# Designing an antibody Fv against a Clostridium perfringens C40 family peptidase

Target peptidase: SSVTTWSLLELGRAVPPSEMKRGDLLFFDTAGRNGHVGIWLGDGKFLNDSSSKGVSIGDLNSPYWKSNFNGNVRRIIE

Starting Fv, with heavy (HC) and light (LC) chains each numbered sequentially: VH: QVQLVQSGAEVKKPGASVKVSCKASGYDFTSHFMHWVRQAPGQGLEWMGETAPYGNKATYNEKFKGKATMTRDTSTSTAYMELSSLRSEDTAVYYCTIFINSSGYKAYWGQGTLVTVSS VL: DIVMTQTPLSLSVTPGQPASISCRSSQSLLDSYGDNWLEWYLQKPGQSPKLLIYKASNRASGVPDRFSGSGSGTDFTLKISRVEAEDVGVYYCFQWIQTPYTFGQGTKLEIK

Predicted complex (target, then binder):
């Protein structure tokens, strides 16, 4: 839920998108602010669990994800 | 009040380089892709490439690889496009543009920078 | 590369009459989420392009309701129900489902 994603936003430390690395969480505004989270895999890809497709690889370079990315990135594991 | 303000017109000789700037304000520069589009005199629009908010990543239209270099400086919220080895066919207006999905989808364009290449 | 083909390339219209512009893509612009990544732009003389329609059929903020977009997949249409003098300029369709992103050739609209 959006409550769950807001809890994740408080974990770890904020990271600028320019410094994203594999394992970082990135947030999207698909169902309201910070309503969706993915796990960065590098090279534009992230692990995604969506209602329409289930678990899949998302592509930040695609127009859907590009338009919904809000710039929030969290690093949980150093 | 999103704004993209580009550097002024340039006149260059063949073989020179030019660096066009695009200063952004009114949105989170670090969270959006920046695109570059050119328009030769009397002709249509051509997408040249984009810079991603992540990494040092730029994706180019193959036509402009080796010609254009696209970078960004997050400390000044400014995107740059450098054109090298200029030829007369590089004469065009160059635009920066962004797409923002907030209260509906919006596109913002810079005012354009005319680069004229003549001997 | 996805080729975007506009017809007609030129249009001369009496004020108050309708206009229709077709855009055909060489590949589908429909993504797996059900969105068509097709936009329509108007470039008025001496100005930067301005977004009219996004996702094939949604009017951008501030765009009059006489403009409408339709279509899906590879065939798209921009309609102007009643052309006004301020609608003069060049209309472009644009796809950004995959790189390189590409524009149509443009359709110049003039007042008769």
């Amino acid at each position: 839920s959006s409550v769950t994603t807001w809890s994740l936003l408080e974990l770890g430390r904020a990271v600028p998108p320019s410094e994203m690395k594999r394992g970082d969480l990135l947030f999207f505004d698909t169902a309201g602010r910070n309503g969706h989270v993915g796990i960065w895999l590098g090279d534009g890809k992230f692990l995604n669990d969506s209602s329409s497709k289930g678990v899949s690889i998302g592509d930040l370079n695609s127009p859907y994800w590009k338009s919904n990315f809000n710039g929030n990135v969290r690093r949980i594991i150093e | 009040q999103v704004q993209l303000v580009q550097s002024g017109a340039e006149v260059k000789k063949p073989g020179a380089s030019v660096k066009v700037s695009c200063k952004a304000s009114g949105y989170d520069f670090t969270s959006h892709f920046m695109h570059w589009v050119r328009q030769a005199p009397g002709q249509g629009l051509e997408w040249m490439g984009e810079t991603a908010p992540y990494g040092n990543k730029a994706t180019y239209n193959e036509k402009f690889k080796g010609k254009a270099t696209m970078t960004r400086d997050t400390s000044t919220s400014t995107a740059y496009m450098e054109l090298s080895s200029l030829r007369s066919e590089d004469t065009a207006v160059y635009y920066c543009t962004i797409f923002i999905n907030s209260s509906g989808y919006k596109a913002y364009w810079g005012q354009g920078t005319l680069v004229t290449v003549s001997s | 590369d996805i080729v975007m083909t506009q017809t007609p390339l030129s249009l001369s219209v009496t004020p108050g009459q309708p206009a229709s512009i077709s855009c055909r893509s060489s590949q589908s612009l429909l993504d797996s989420y059900g969105d068509n990544w097709l936009e329509w732009y108007l470039q008025k003389p001496g100005q930067s392009p301005k977004l009219l329609i996004y996702k094939a059929s949604n009017r951008a903020s501030g765009v009059p309701d006489r403009f409408s977009g339709s279509g899906s997949g590879t065939d798209f249409t921009l309609k102007i129900s009643r052309v006004e003098a301020e609608d003069v300029g060049v209309y472009y369709c644009f796809q950004w489902i995959q790189t390189p992103y590409t524009f149509g050739q443009g359709t110049k609209l003039e007042i008769k």

All structures here are predictions, and every binding outcome is computed from them rather than measured.

## Step 1

Does HC Y54F + LC Y33E improve binding, or is it a liability?

It's a major predicted liability. In the starting design, HC Tyr54 lies against target Met20, Trp40, Gly44 and Leu60 and hydrogen-bonds to Asn61. LC Tyr33 meets target Lys53, Tyr64 and Trp65, hydrogen-bonding to the last. One mutation removes a hydroxyl and the other trades a ring for a charge, but the variant has no reliable pose to show which matters.

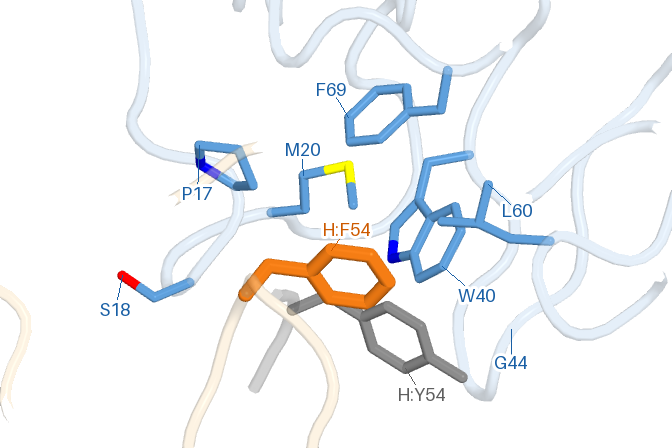
HC Y54F overlaid on the earlier pose, with the old side chain gray, the new one orange and target residues, including Met20, Trp40 and Leu60, blue. Throughout, dashed lines are the polar contacts of just the one model drawn; a bond that most other predictions lack is treated as absent in the text.

## Step 2

Is HC P53T + HC N101L an upgrade or a downgrade?

A steep downgrade in modelled binding, with no dependable placement. HC Pro53 makes a backbone hydrogen bond with target Ser18, while HC Asn101 touches target Ser67 and hydrogen-bonds to Asn68. Threonine may loosen a loop that proline stiffens, and leucine's side chain cannot hydrogen-bond.

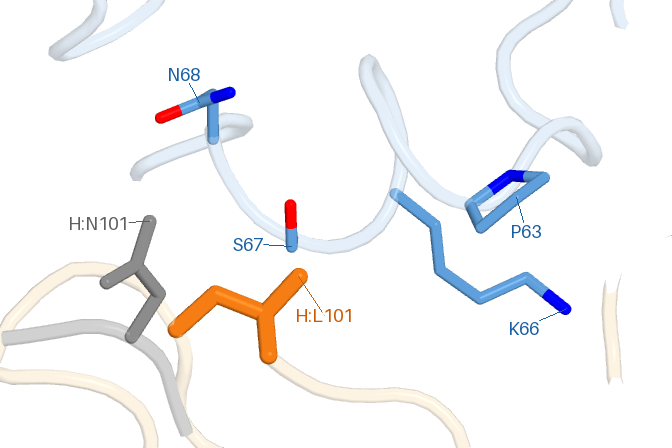
HC N101L overlaid on the earlier pose, near target Ser67 and Asn68.

## Step 3

Would LC Y33H + LC W37K bind any differently from the current lead?

Yes, it is expected to bind more weakly. LC His33 keeps target Tyr64 but loses Lys53 and Trp65. LC Trp37 rests against target Pro63 and Tyr64, whereas lysine keeps only Pro63. New contacts elsewhere do not compensate, suggesting that this ring-rich helix suits broad aromatic partners.

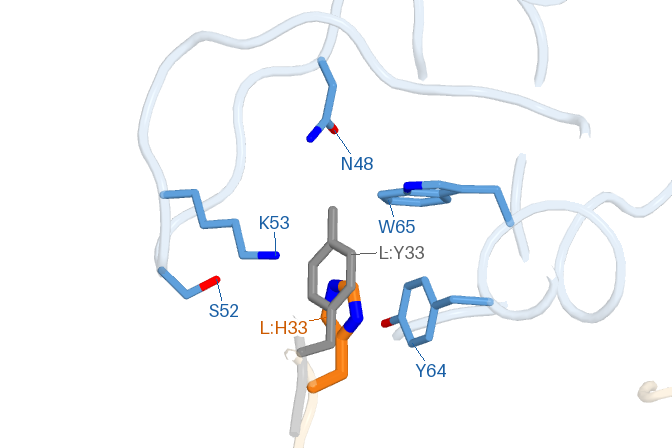
LC Y33H beside target Lys53, Tyr64 and Trp65.

## Step 4

Does binding survive HC N101T + LC W37Y intact?

Yes, predicted binding is about the same, and the starting design remains the current lead. HC Thr101 still touches target Ser67, hydrogen-bonding to its backbone instead of to Asn68. LC Tyr37 keeps target Pro63 but loses Tyr64, and LC Tyr33 lets go of target Trp65. Preserving polar and aromatic character at the respective sites may explain the tolerance.

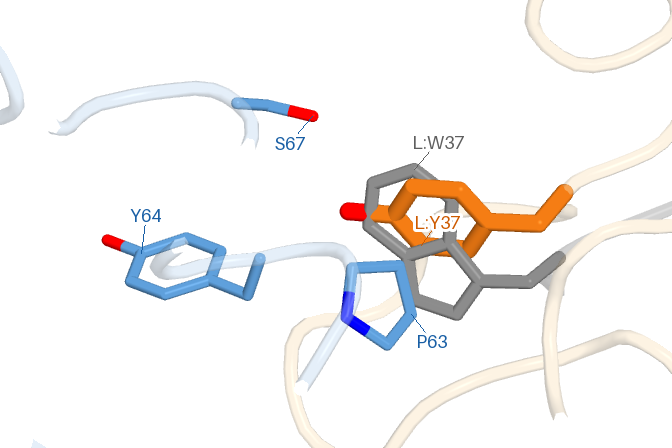
LC W37Y beside target Pro63, Tyr64 and Ser67.

## Step 5

Does HC P53D + HC Y54S help binding, or is it a liability?

It's a severe liability in the prediction, and the binder's position becomes uncertain. The mutations replace both the proline bonded to target Ser18 and the ring covering target Met20, Trp40 and Leu60. Serine is probably too small and polar for that hydrophobic patch, though aspartate may share the blame.

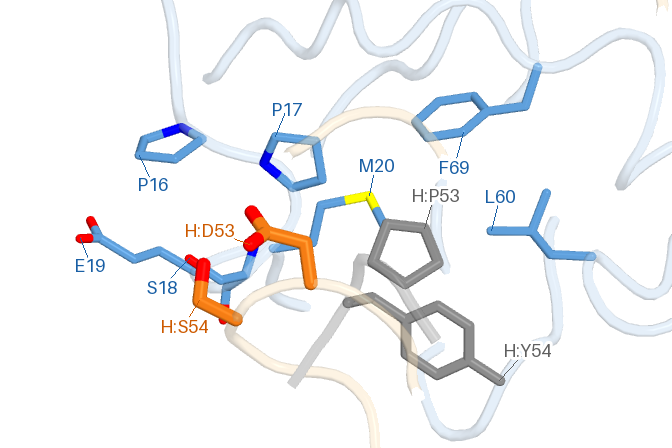
HC P53D + HC Y54S overlaid on the earlier pose, near target Ser18, Met20 and Leu60.

## Step 6

For binding, is HC F33S + LC W37L an upgrade or a downgrade?

A large predicted downgrade, without a trustworthy pose. In the current lead, HC Phe33 sits against target Asn61 and Lys66, and LC Trp37 against target Pro63 and Tyr64. Removing both aromatics plausibly leaves this stretch of the target poorly supported.

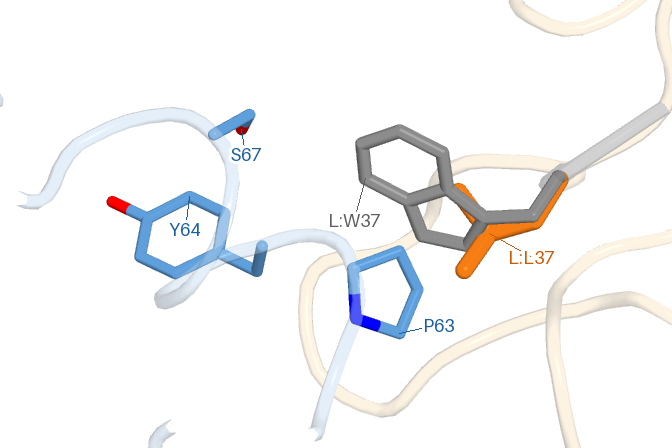
LC W37L overlaid on the earlier pose, near target Pro63 and Tyr64.

## Step 7

Would HC S31T + LC Y33D change how well the Fv binds?

Yes, computed binding is far weaker, and no convincing pose emerges. HC Ser31 only grazes target Phe69, Asn70 and Gly71. The likelier cause is replacing LC Tyr33 with a short acid beside target Tyr64 and Trp65, although neither mutation is tested alone.

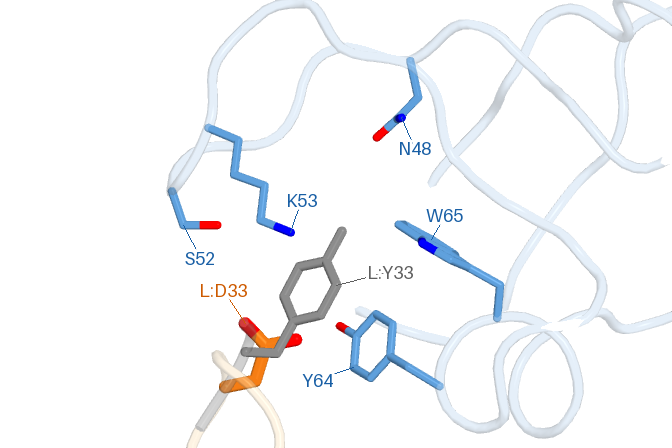
LC Y33D with target Lys53, Tyr64 and Trp65.

## Step 8

Does binding survive HC P53R + LC Y101Q intact?

No, it is predicted to weaken sharply, leaving the new contacts unknown. Arginine puts bulk and charge where the HC Pro53 backbone meets target Ser18. Glutamine, shorter and more flexible than LC Tyr101, may miss that residue's hydrogen bond to target Lys66.

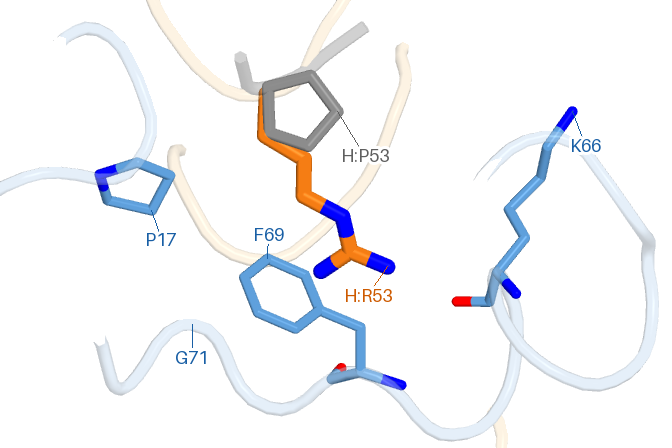
HC P53R overlaid on the earlier pose, near target Pro17, Lys66 and Phe69.

## Step 9

Does LC S32L + LC Y33E improve binding, or is it a liability?

It's a serious modelled liability, again without a reliable pose. Leucine lacks the hydroxyl of LC Ser32, which hydrogen-bonds to target Lys53. Glutamate might attract that lysine, but it cannot reproduce LC Tyr33's aromatic surface against target Tyr64.

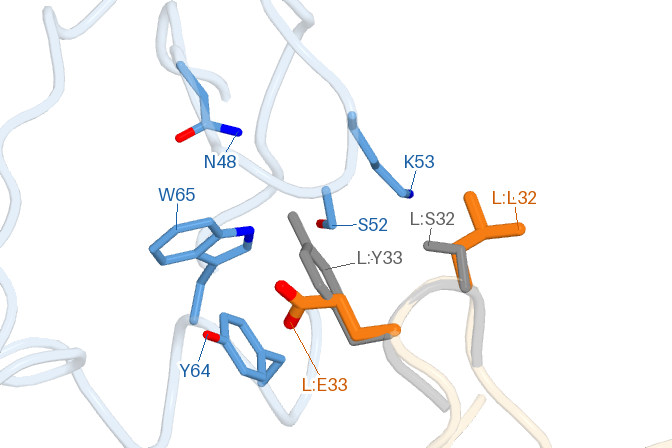
LC S32L + LC Y33E overlaid on the earlier pose, near target Lys53, Tyr64 and Trp65.

## Step 10

Is HC S102T + LC D35N an upgrade or a downgrade?

A predicted upgrade, and it becomes the current lead. HC position 102 has no consistent target contact before or after, and LC position 35 only brushes target Tyr64 either way. The contacts don't explain the gain. LC Tyr33 even loses its hydrogen bond to target Trp65, suggesting that bond is dispensable.

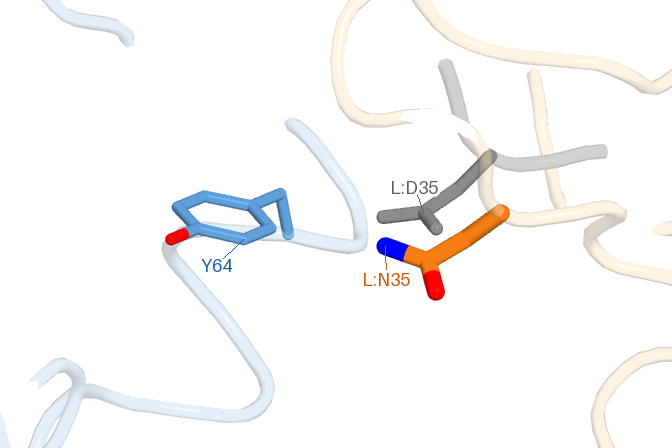
LC D35N beside target Tyr64.

## Step 11

Would HC H35R + HC Y54R bind any differently from the current lead?

Yes, much more weakly in the model. HC Arg54 leaves the target's Met20, Trp40 and Leu60 patch for Pro17 and hydrogen bonds with Asn70, Gly71 and Asn72. HC Pro53 loses its bond to target Ser18, and HC Arg35 lacks histidine's faint contact with target Lys66. The new polar contacts apparently cannot replace the original fit.

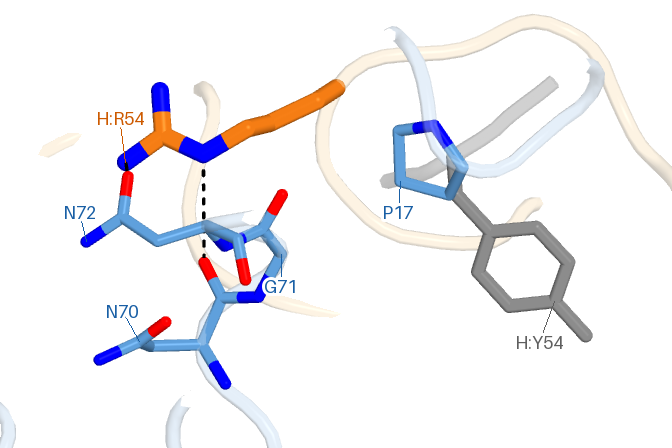
HC Y54R near target Pro17, Asn70, Gly71 and Asn72, with the old binder overlaid on the new pose.

## Step 12

Does binding survive HC T30D + HC H32R intact?

Yes, and it is predicted to improve, so both mutations join the current lead. HC Asp30 settles against target Pro17, which threonine only skims. HC Arg32 hydrogen-bonds to the backbone of target Phe69, where histidine has no lasting contact. Arginine's reach probably helps, though either mutation could contribute.

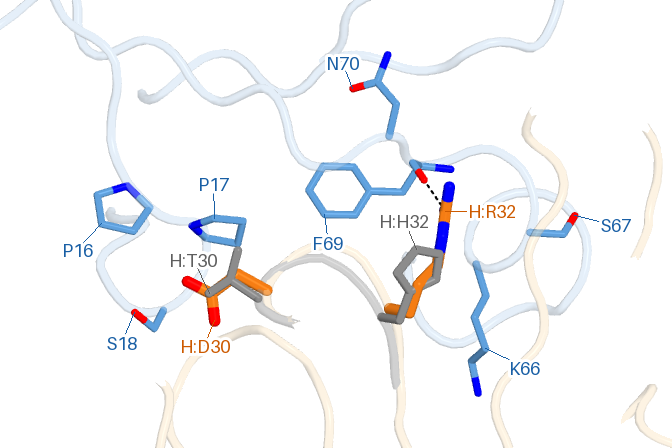
HC T30D + HC H32R with target Pro17, Ser18 and Phe69.

## Step 13

Is HC F33S + LC W37Y a benefit or a liability?

A major computed liability, with no dependable pose. HC Phe33 now contacts target Leu60, Asn61 and Lys66, while LC Trp37 still meets target Pro63 and Tyr64. Because LC W37Y is tolerated in step 4, albeit in another background, suspicion falls mainly on losing the phenylalanine.

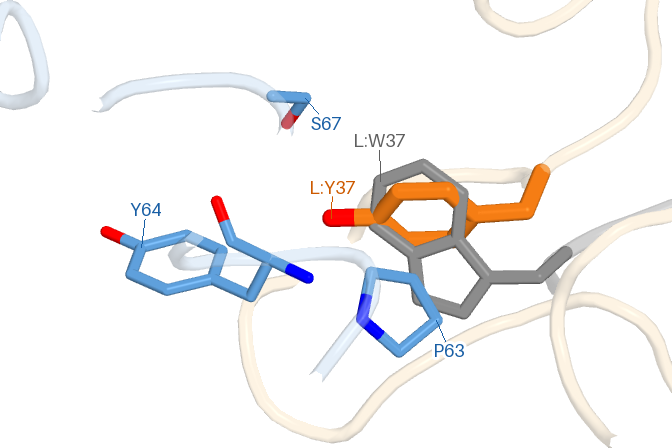
LC W37Y with target Pro63, Tyr64 and Ser67.

## Step 14

For binding, is HC S31N + HC Y54D an upgrade or a downgrade?

A large downgrade is predicted. HC Asn31 makes firmer contact with target Gly71 than serine does, but HC Asp54 retains only Trp40 of tyrosine's target partners. HC Phe33 also loses target Asn61. A short acid seems poorly suited to a hydrophobic patch near the target's own Asp43.

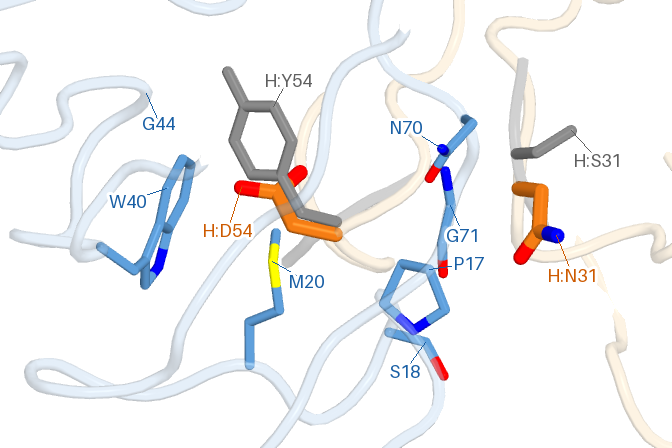
HC S31N + HC Y54D with target Met20, Trp40 and Gly71.

## Step 15

Would HC F33S + LC S32D change how well the Fv binds?

Yes, it is expected to bind far more weakly. HC Ser33 only grazes target Lys66, giving up phenylalanine's packing there and against Leu60 and Asn61. LC Asp32 loses serine's hydrogen bond to target Lys53 and forms no salt bridge in return. Every variant with HC F33S fares badly, which points to the missing ring.

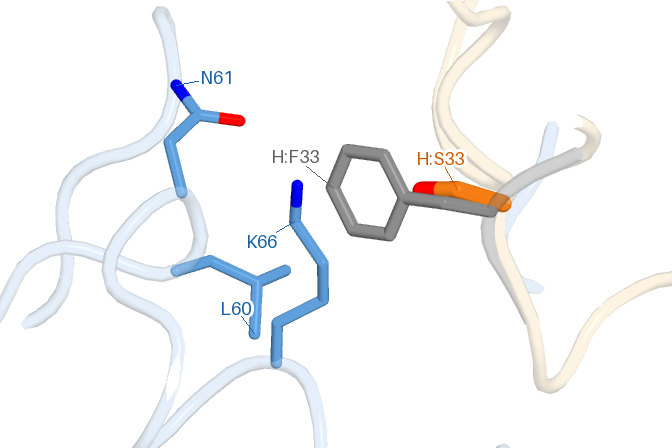
HC F33S beside target Leu60, Asn61 and Lys66.

## Step 16

Does binding survive HC D28Q + HC N101S intact?

Yes, and modelled binding improves, making this the current lead. HC Gln28 touches target Gly71 and hydrogen-bonds to its backbone, where the shorter aspartate has no stable contact. HC Ser101 trades asparagine's packing against target Ser67 and bond to Asn68 for a hydrogen bond to the Ser67 backbone. HC Tyr54 also gains contact with target Asp43. The two mutations' contributions cannot be separated.

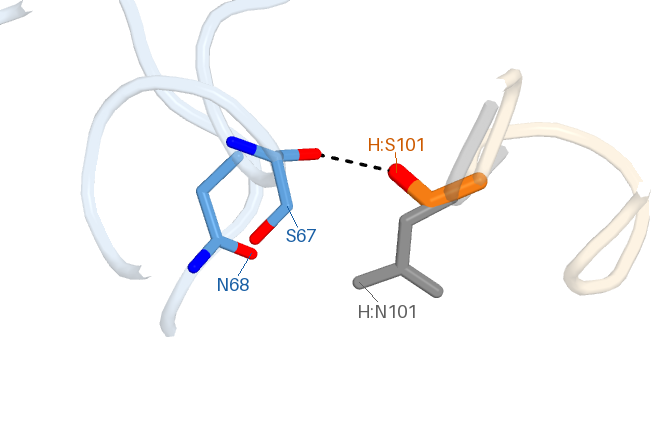
HC N101S beside target Ser67 and Asn68.

## What does this target want from a binder?

The best design is that of step 16, with predicted binding far better than at the start. It carries HC D28Q + T30D + H32R + N101S + S102T and LC D35N.

Final Fv: VH: QVQLVQSGAEVKKPGASVKVSCKASGYQFDSRFMHWVRQAPGQGLEWMGETAPYGNKATYNEKFKGKATMTRDTSTSTAYMELSSLRSEDTAVYYCTIFISTSGYKAYWGQGTLVTVSS VL: DIVMTQTPLSLSVTPGQPASISCRSSQSLLDSYGNNWLEWYLQKPGQSPKLLIYKASNRASGVPDRFSGSGSGTDFTLKISRVEAEDVGVYYCFQWIQTPYTFGQGTKLEIK

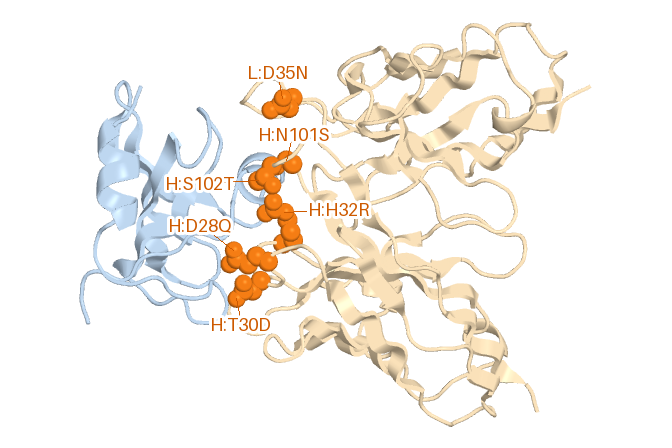
The final complex, with the target pale blue, the binder pale orange and side chains that differ from the start as orange spheres.

The predictions favor an aromatic core, though paired mutations make each position's role an inference. HC Tyr54 covers target Met20, Trp40 and Leu60, and HC Phe33 meets target Leu60, Asn61 and Lys66. LC Tyr33, Trp37 and Trp96 line the target helix around Pro63 and Tyr64, with tyrosine tolerated at LC position 37 in one pairing.

Around this core, the favored designs keep HC Pro53 bonded to target Ser18 and LC Tyr101 to target Lys66. Salt bridges join HC Glu50 to target Lys66 and HC Lys57 to target Asp43, though no step tests them. Predicted gains mostly accompany polar side chains that reach the target backbone: in the final design, HC Gln28, Asp30, Arg32 and Ser101 bond to target Gly71, Ser18, Phe69 and Ser67, respectively.

The predictions argue against replacing HC Pro53, and against putting small polar or charged residues in place of HC Phe33, HC Tyr54 or LC Tyr33. They favor keeping those rings and adding hydrogen bonds around them.